# Substitutions in a nanobody against p53 and DNA damage-regulated protein 1

The target was p53 and DNA damage-regulated protein 1 from Polyphaga.

Target sequence: MSGDLDKSIIYLTEVEKLGQDILTQKETKLQLSNAQNKFREAYRALQDCHERKTWLKVGSVYVQLPVEECRGILKEEIDKVTIDIDNLYENIKDNVSKLRDLEHLPGIEGFRLKPMTGKEADAIHKAYGFK

Starting nanobody, numbered sequentially along the chain: EVQLVESGGGLVQAGGFLRLSCELRGSILSDYAMAWFRQAPGKEREFVAGMDSDTDYAEFVKGRFTISRDNAKSTVYLQMSSLKPEDTAIYFCARLIFLSSEGGLSLVQYWGRGTQVTVSS

Co-folded model of the target and the binder:
């Protein structure tokens, strides 16, 4: 009796953790995708810039740098964000697979019939972009 | 079509007050760092005040100028007090874009047309 309840609590806790991780990762990936789009917009704007120098904020200090150096900095940041997005994509796939495997384990399938909580449903709807 | 529209410039006596406004059009103000620069005739453009999560001020304006924003009006303000003749310049609004996720590196992407401030002695 006590051992069966403990296993049920552990299962529900793992399901909830995986779900929360997936939603958090999707939200982070969306934020990085938005940042990446803005970095690419800035990169294109520098290609159209006729001035040799532009202004950059570094910490609390404002300096002028050659446009080519600023384009190099942007390229590096775009590459970093691209890597992070790719890593999140793979991590999301792994967590979805783990969640699917957990839902099909023998002796635990009864819990897959429980309705999703309102918080979980709301988070999934937000993550899939009812925008 | 991002646009920055400065207003509020004019002629003021030394020791006076002036409030500049900069309306950001075509973007969501809260997504960007904003700054004011100035350029006196025959001189290079120089930083005055900037705002992201914190505020930054050039040393020559500390305690006299205050930058603020109203996201609902998509407007950034520069409240200038204790104005001096050496503050005479064209004041430009600038929109910055973050170059890193930490927010410690930003690039000026767009400039406004500027508004003239003239401080008479």
């Amino acid at each position: 009796m006590s051992g069966d309840l403990d296993k049920s609590i552990i299962y529900l806790t793992e399901v909830e953790k995986l779900g929360q991780d997936i939603l958090t990762q999707k939200e982070t990936k969306l934020q990085l995708s938005n940042a990446q789009n803005k970095f690419r917009e800035a990169y294109r704007a520098l290609q159209d810039c006729h001035e040799r120098k532009t202004w950059l904020k570094v910490g609390s200090v404002y300096v002028q740098l050659p446009v080519e150096e600023c384009r190099g900095i942007l390229k590096e940041e775009i590459d970093k964000v691209t890597i992070d997005i790719d890593n999140l994509y793979e991590n999301i796939k792994d967590n979805v697979s783990k969640l699917r495997d957990l839902e099909h384990l023998p002796g635990i399938e009864g819990f897959r019939l429980k309705p999703m909580t309102g918080k979980e449903a709301d988070a999934i709807h937000k993550a899939y972009g009812f925008k | 079509e991002v646009q920055l529209v400065e207003s509020g410039g004019g002629l003021v006596q030394a020791g006076g007050f002036l409030r500049l406004s900069c309306e950001l059009r075509g973007s969501i103000l809260s997504d960007y760092a904003m700054a004011w620069f100035r350029q006196a005739p025959g001189k290079e453009r120089e930083f005055v005040a900037g705002m992201d999560s914190d505020t930054d001020y050039a040393e020559f304006v500390k305690g006299r100028f205050t930058i603020s924003r109203d996201n609902a009006k998509s407007t950034v303000y520069l409240q200038m007090s204790s104005l001096k003749p050496e503050d005479t310049a064209i004041y430009f609004c600038a929109r910055l874009i973050f170059l890193s996720s930490e927010g410690g590196l930003s690039l000026v992407q767009y400039w406004g047309r500027g508004t003239q401030v003239t401080v008479s002695s």

Binding was never measured; every structure and outcome below is a computed prediction.

## Isoleucine 97 to valine, leucine 99 to proline, leucine 105 to aspartate

With these three CDR3 substitutions, predicted binding dropped. In the starting binder, Ile97 lay against the target's Lys38 and Ala42, Leu99 against its Leu74, and Leu105 against its Leu56. The variant could not be placed reliably, so its contacts were unknown. Trimming nonpolar side chains, constraining the backbone or putting a charge beside a target leucine could each have contributed. The starting design remained the incumbent.

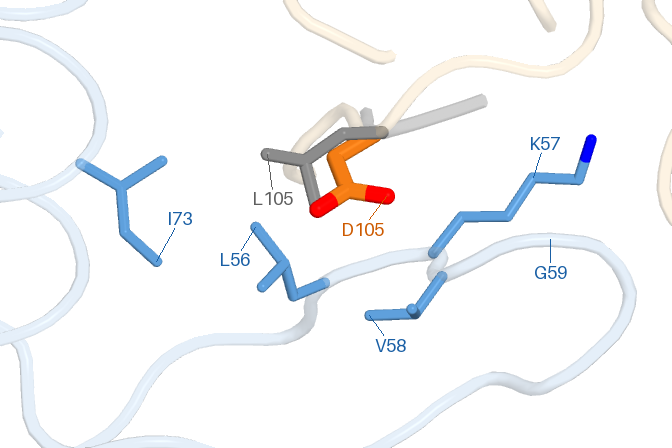
Leucine 105 to aspartate, overlaid on the earlier pose near target Leu56, Val58 and Ile73, with the old side chain gray, the new one orange and target residues blue. The close-ups each come from a single predicted structure, whose polar contacts are dashed; the text follows the consensus of the predictions, so the two can differ.

## Serine 106 to alanine

Of the incumbent and this CDR3 variant, the better predicted binder was the variant. Ala106 preserved the serine's main-chain hydrogen bond with Lys57, on a target strand, and also packed against that residue, although binder Gln109 lost contact with target Ala42. A methyl group may have suited the lysine's aliphatic stem better than a hydroxyl. The substitution was carried forward.

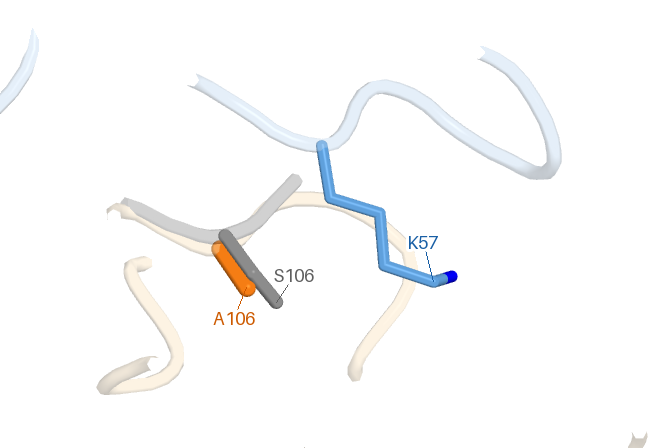
Serine 106 to alanine, with target Lys57.

## Serine 100 to proline, serine 101 to arginine, glutamate 102 to serine

The computed outcome of these adjacent CDR3 substitutions was a large gain in binding. Ser101 had only grazed target Leu32. Arg101 lay along a target helix, packing against Glu77, Lys80 and Val81, making backbone hydrogen bonds with the first two and forming a salt bridge with Asp84. Ser102 hydrogen-bonded to target Glu77, whereas Glu102 had merely brushed Lys80. Pro100, like the serine before it, had little contact.

Binder Ile97 and Leu99 also reached target Phe39, and Leu99 reached Glu77, while binder Gly104, Ala106 and Leu107 each gave up a contact. Adding a positive charge and removing a negative one plausibly suited this partly acidic helix, though the credit could not be divided. All three substitutions entered the incumbent.

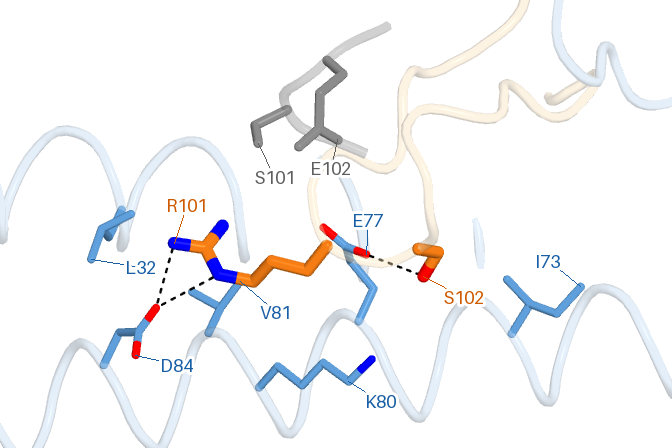
Serine 101 to arginine and glutamate 102 to serine, with the old binder overlaid on the new pose, near target Glu77, Lys80, Val81 and Asp84.

## Tyrosine 110 to histidine

Predicted binding stayed level with histidine at this CDR3 position. Tyr110 had hydrogen-bonded to Glu41 on a target helix, whereas His110 made no persistent contact. The bond apparently contributed little, perhaps because water could replace it. The incumbent was kept.

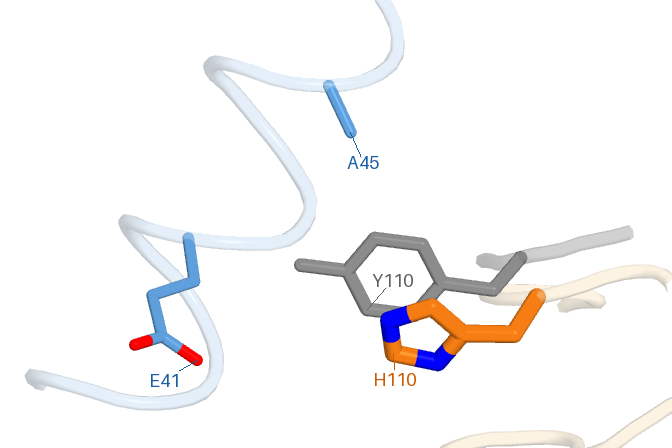
Tyrosine 110 to histidine, with target Glu41 and Ala45.

## Aspartate 31 to tryptophan, leucine 96 to asparagine, arginine 101 to lysine

Between this variant and the incumbent, the predictions strongly favored the incumbent, which was retained. In CDR1, Trp31 replaced a salt bridge to target Lys38 with packing alone. In CDR3, Leu96 had lightly touched target Lys57 and Tyr62, and Asn96 hydrogen-bonded to Tyr62. Lys101 reproduced the arginine's contacts, including the salt bridge to target Asp84.

Elsewhere, binder Leu99 lost target Leu74, and binder Phe37 gained target Tyr62. The missing salt bridge or the polar residue at 96 might have been costly, but neither was isolated, and lysine could not be assumed equivalent to arginine.

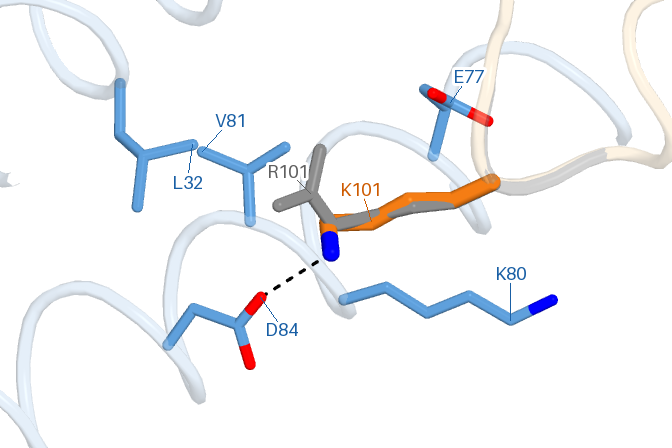
Arginine 101 to lysine, with target Glu77, Lys80, Val81 and Asp84.

## Proline 100 to serine, arginine 101 to glycine, leucine 105 to isoleucine

These CDR3 substitutions produced a large predicted loss of binding. Gly101 kept none of the arginine's contacts with the target helix, and binder Ser102 lost its backbone hydrogen bond to target Glu77. Ile105 only skimmed target Leu56 and Lys57, where leucine had packed against Leu56 and Ile73. Position 100 stayed marginal. Removing the arginine seemed the likeliest cause, although it was not tested alone here. None was adopted.

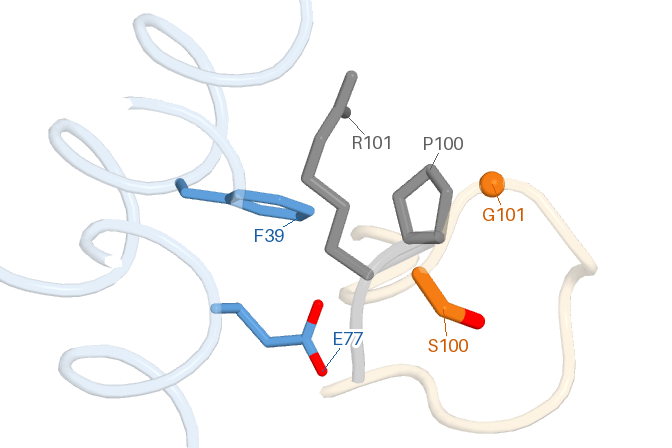
Arginine 101 to glycine and proline 100 to serine, with the old binder overlaid on the new pose, near target Phe39 and Glu77.

## Phenylalanine 98 to isoleucine

With isoleucine at this CDR3 position, predicted binding rose. Both side chains made only glancing contact with target Phe39, so the contacts did not explain the gain. A smaller, beta-branched residue may have helped the loop hold its shape. This variant became the incumbent.

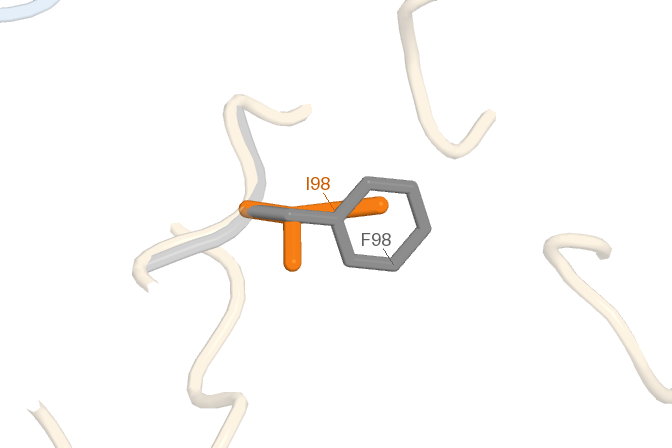
Phenylalanine 98 to isoleucine, with no target residue near enough to draw.

## Valine 108 to alanine

Neither the incumbent nor this CDR3 variant was clearly the better modelled binder. Like valine, Ala108 packed against target Trp55 and paired with its main chain. It added a backbone hydrogen bond to target Thr54, and binder Tyr110 gained contact with target Ala45. Strand pairing appeared to matter more than side-chain size here. Valine stayed.

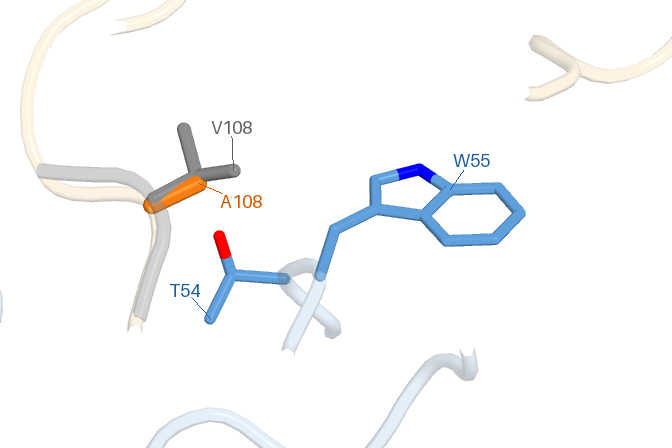
Valine 108 to alanine, with target Thr54 and Trp55.

## Tyrosine 110 to histidine, with isoleucine at 98

On the updated incumbent, histidine again brought no real change in predicted binding. The hydrogen bond to target Glu41 disappeared as before, while binder Tyr32 gained one to target Lys38. This supported the view that the tyrosine's bond was dispensable. Histidine was not adopted.

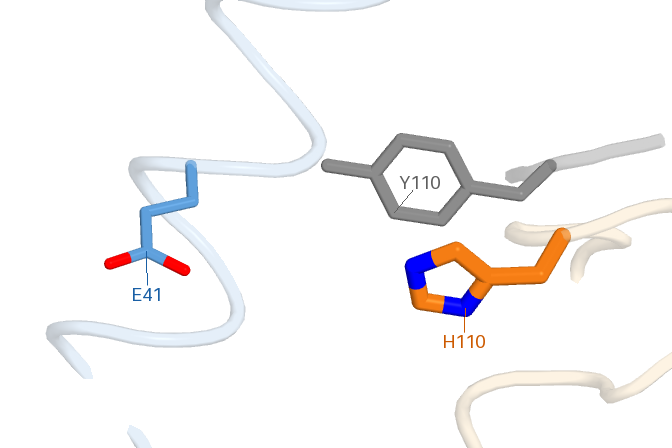
Tyrosine 110 to histidine, with target Glu41.

## Leucine 105 to valine

Computed binding held steady when this CDR3 side chain was shortened. Leu105 had spanned target Leu56, Val58 and Ile73, whereas Val105 reached only Val58. Full coverage of this hydrophobic patch was evidently not required. The incumbent kept its leucine.

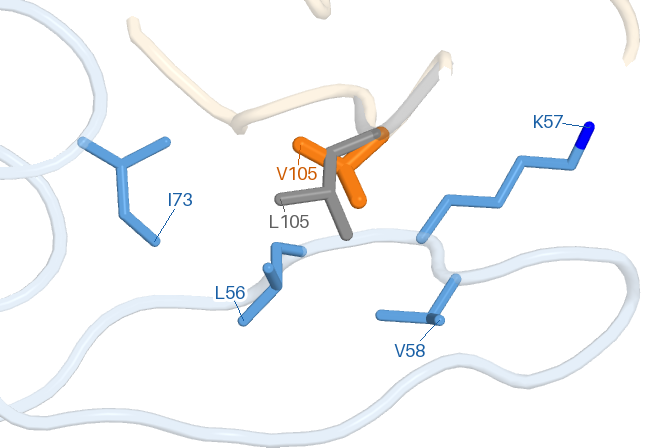
Leucine 105 to valine, with target Leu56, Val58 and Ile73.

## Isoleucine 97 to valine, serine 102 to threonine, leucine 105 to arginine

Of the incumbent and this CDR3 variant, the incumbent was predicted to bind better, and it stayed. Val97 preserved packing against target Lys38, Phe39 and Ala42. Thr102 lost the serine's hydrogen bonds to target Glu77. Arg105 still lay against target Leu56 and Val58 but no longer Ile73.

Binder Leu99 also lost target Leu74, and gains elsewhere, including a salt bridge from binder Arg95 to target Glu41, did not compensate. Since valine at 105 had given up Ile73 without penalty, the lost hydrogen bonds or the charge on a nonpolar patch seemed likelier explanations.

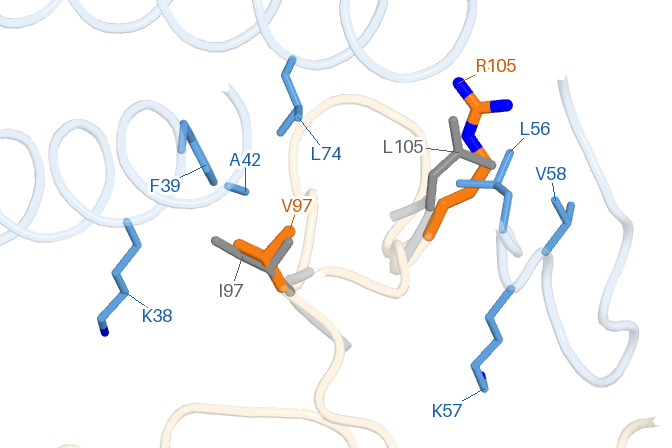
Isoleucine 97 to valine and leucine 105 to arginine, with target Lys38, Phe39, Ala42, Leu56 and Val58.

## Leucine 96 to threonine

The predicted result of this single CDR3 substitution was a large loss of binding. Leu96 had only brushed target Lys57 and Tyr62, and Thr96 had no stable contact. Binder Asp56 stopped packing against target Ser60, while binder Phe37, Ala106 and Val108 each gained a contact.

These small shifts hardly accounted for the loss. Leucine may have supported the loop from within, which would also fit the poor showing of the variant containing Asn96. The incumbent was unchanged.

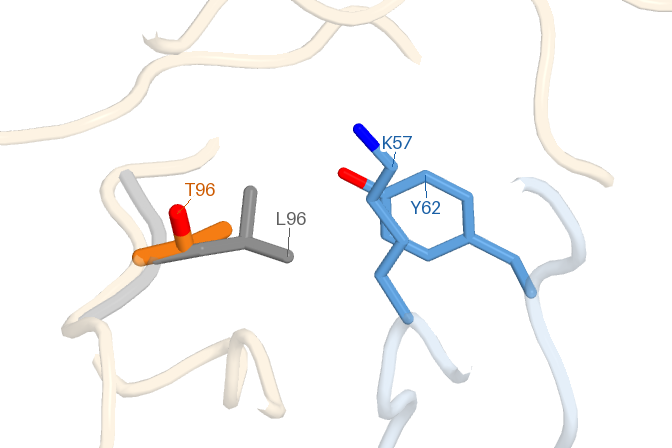
Leucine 96 to threonine, with target Lys57 and Tyr62.

## Tyrosine 110 to arginine

Modelled binding remained level with arginine at this CDR3 position. A salt bridge to target Glu41 replaced the tyrosine's hydrogen bond. The pairing was complementary, but the cost of stripping water from two charges may have offset its benefit. Tyrosine was retained.

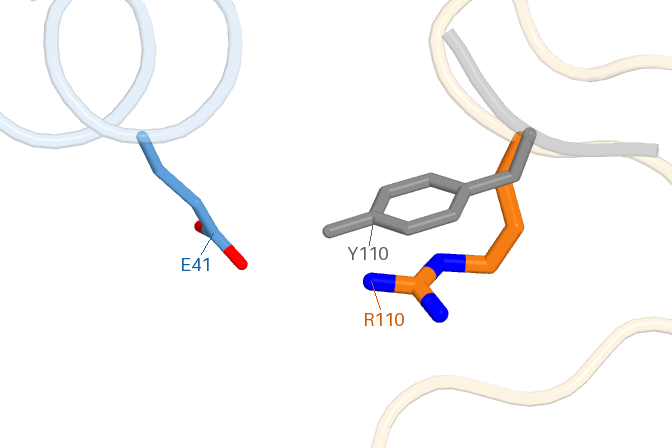
Tyrosine 110 to arginine, with target Glu41.

## Tyrosine 110 to isoleucine

Neither this variant nor the incumbent emerged as the better predicted binder. Nonpolar Ile110 could not hydrogen-bond to target Glu41 and made no lasting contact. With aromatic, charged and aliphatic residues all faring alike, the position appeared permissive. The incumbent stood.

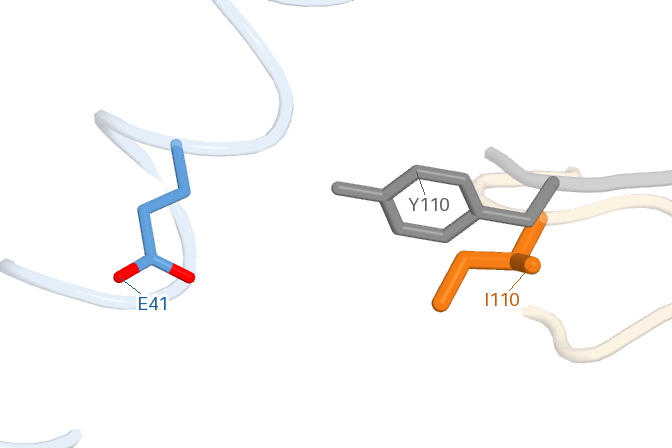
Tyrosine 110 to isoleucine, with target Glu41.

## Aspartate 52 to asparagine, leucine 99 to serine, alanine 106 to phenylalanine

The computed outcome of this combination was a severe loss of binding. In the incumbent, CDR2 Asp52 formed a salt bridge with target Lys57. In CDR3, Ala106 paired with that lysine's main chain, and Leu99 packed against target Phe39, Leu74 and Glu77. No reliable arrangement was obtained for the variant. Neutralizing the aspartate, removing hydrophobic bulk at 99 or crowding the strand at 106 were all possible causes. None was carried forward.

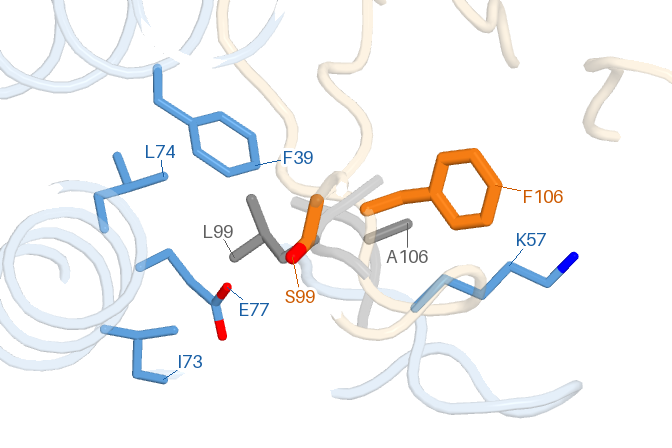
Leucine 99 to serine and alanine 106 to phenylalanine, with target Phe39, Lys57, Leu74 and Glu77.

## Arginine 101 to aspartate

Predicted binding fell sharply with this CDR3 charge reversal. Asp101 held none of the arginine's contacts with target Glu77, Lys80, Val81 and Asp84. Binder Leu99 and Ser102 also let go of target Glu77, and a few new contacts elsewhere did not make up for it. A short acidic side chain probably could neither reach along the helix nor tolerate its carboxylates. Arginine was kept.

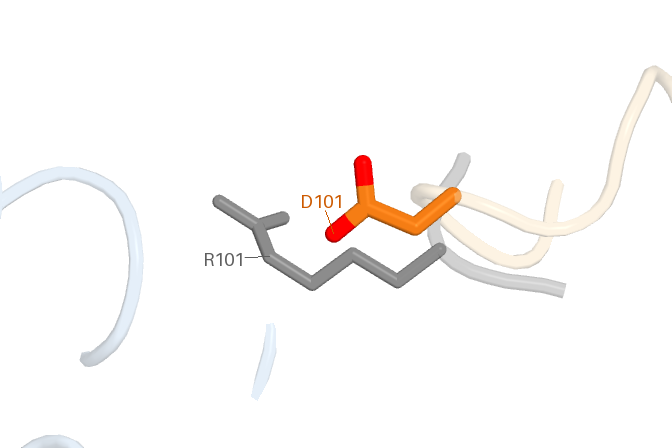
Arginine 101 to aspartate, with the old binder overlaid on the new pose and no target residue near enough to draw.

## The resulting design and the target's preferences

The best design carried phenylalanine 98 to isoleucine, serine 100 to proline, serine 101 to arginine, glutamate 102 to serine and serine 106 to alanine. It was predicted to bind far better than the starting nanobody, with a confidently modelled interface.

Final sequence: EVQLVESGGGLVQAGGFLRLSCELRGSILSDYAMAWFRQAPGKEREFVAGMDSDTDYAEFVKGRFTISRDNAKSTVYLQMSSLKPEDTAIYFCARLIILPRSGGLALVQYWGRGTQVTVSS

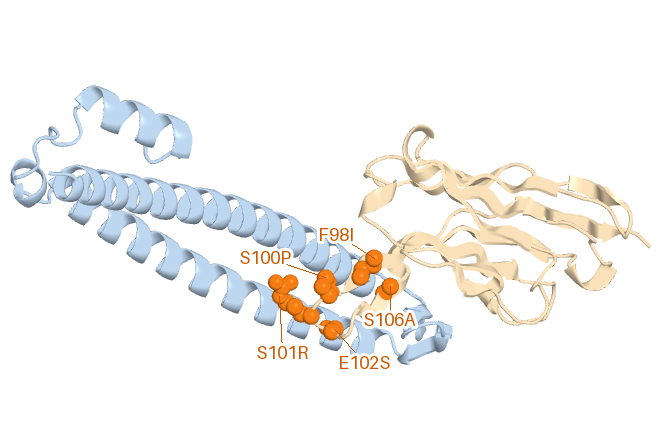
The whole final complex, with the target pale blue, the binder pale orange and side chains that differ from the start as orange spheres.

The predictions favored a long, positive side chain at binder position 101, with arginine reaching target Asp84, beside a small hydrogen-bonding serine at 102 facing target Glu77. They preferred alanine over serine at 106, where the main chain, together with that of 108, paired with the target strand at Lys57 and Trp55. Leucine at 96 and isoleucine at 98 were favored despite little direct contact.

The favored design also covered the target's nonpolar surface with Ile97, Leu99, Leu105 and Leu107, and with framework Phe37, Phe47 and Trp111. Its Asp31 paired with target Lys38, and its Asp52 and Asp56 with target Lys57. Most of these were never varied alone, so their individual importance remained uncertain. Position 110 tolerated every residue tried, 108 accepted alanine and 105 accepted valine.

The predictions argued most clearly against aspartate at binder position 101 and threonine at 96. From combined substitutions only, they also cautioned against glycine at 101, charge at 105, proline or serine at 99, threonine at 102, bulk at 106 and removal of the aspartates facing the target's lysines.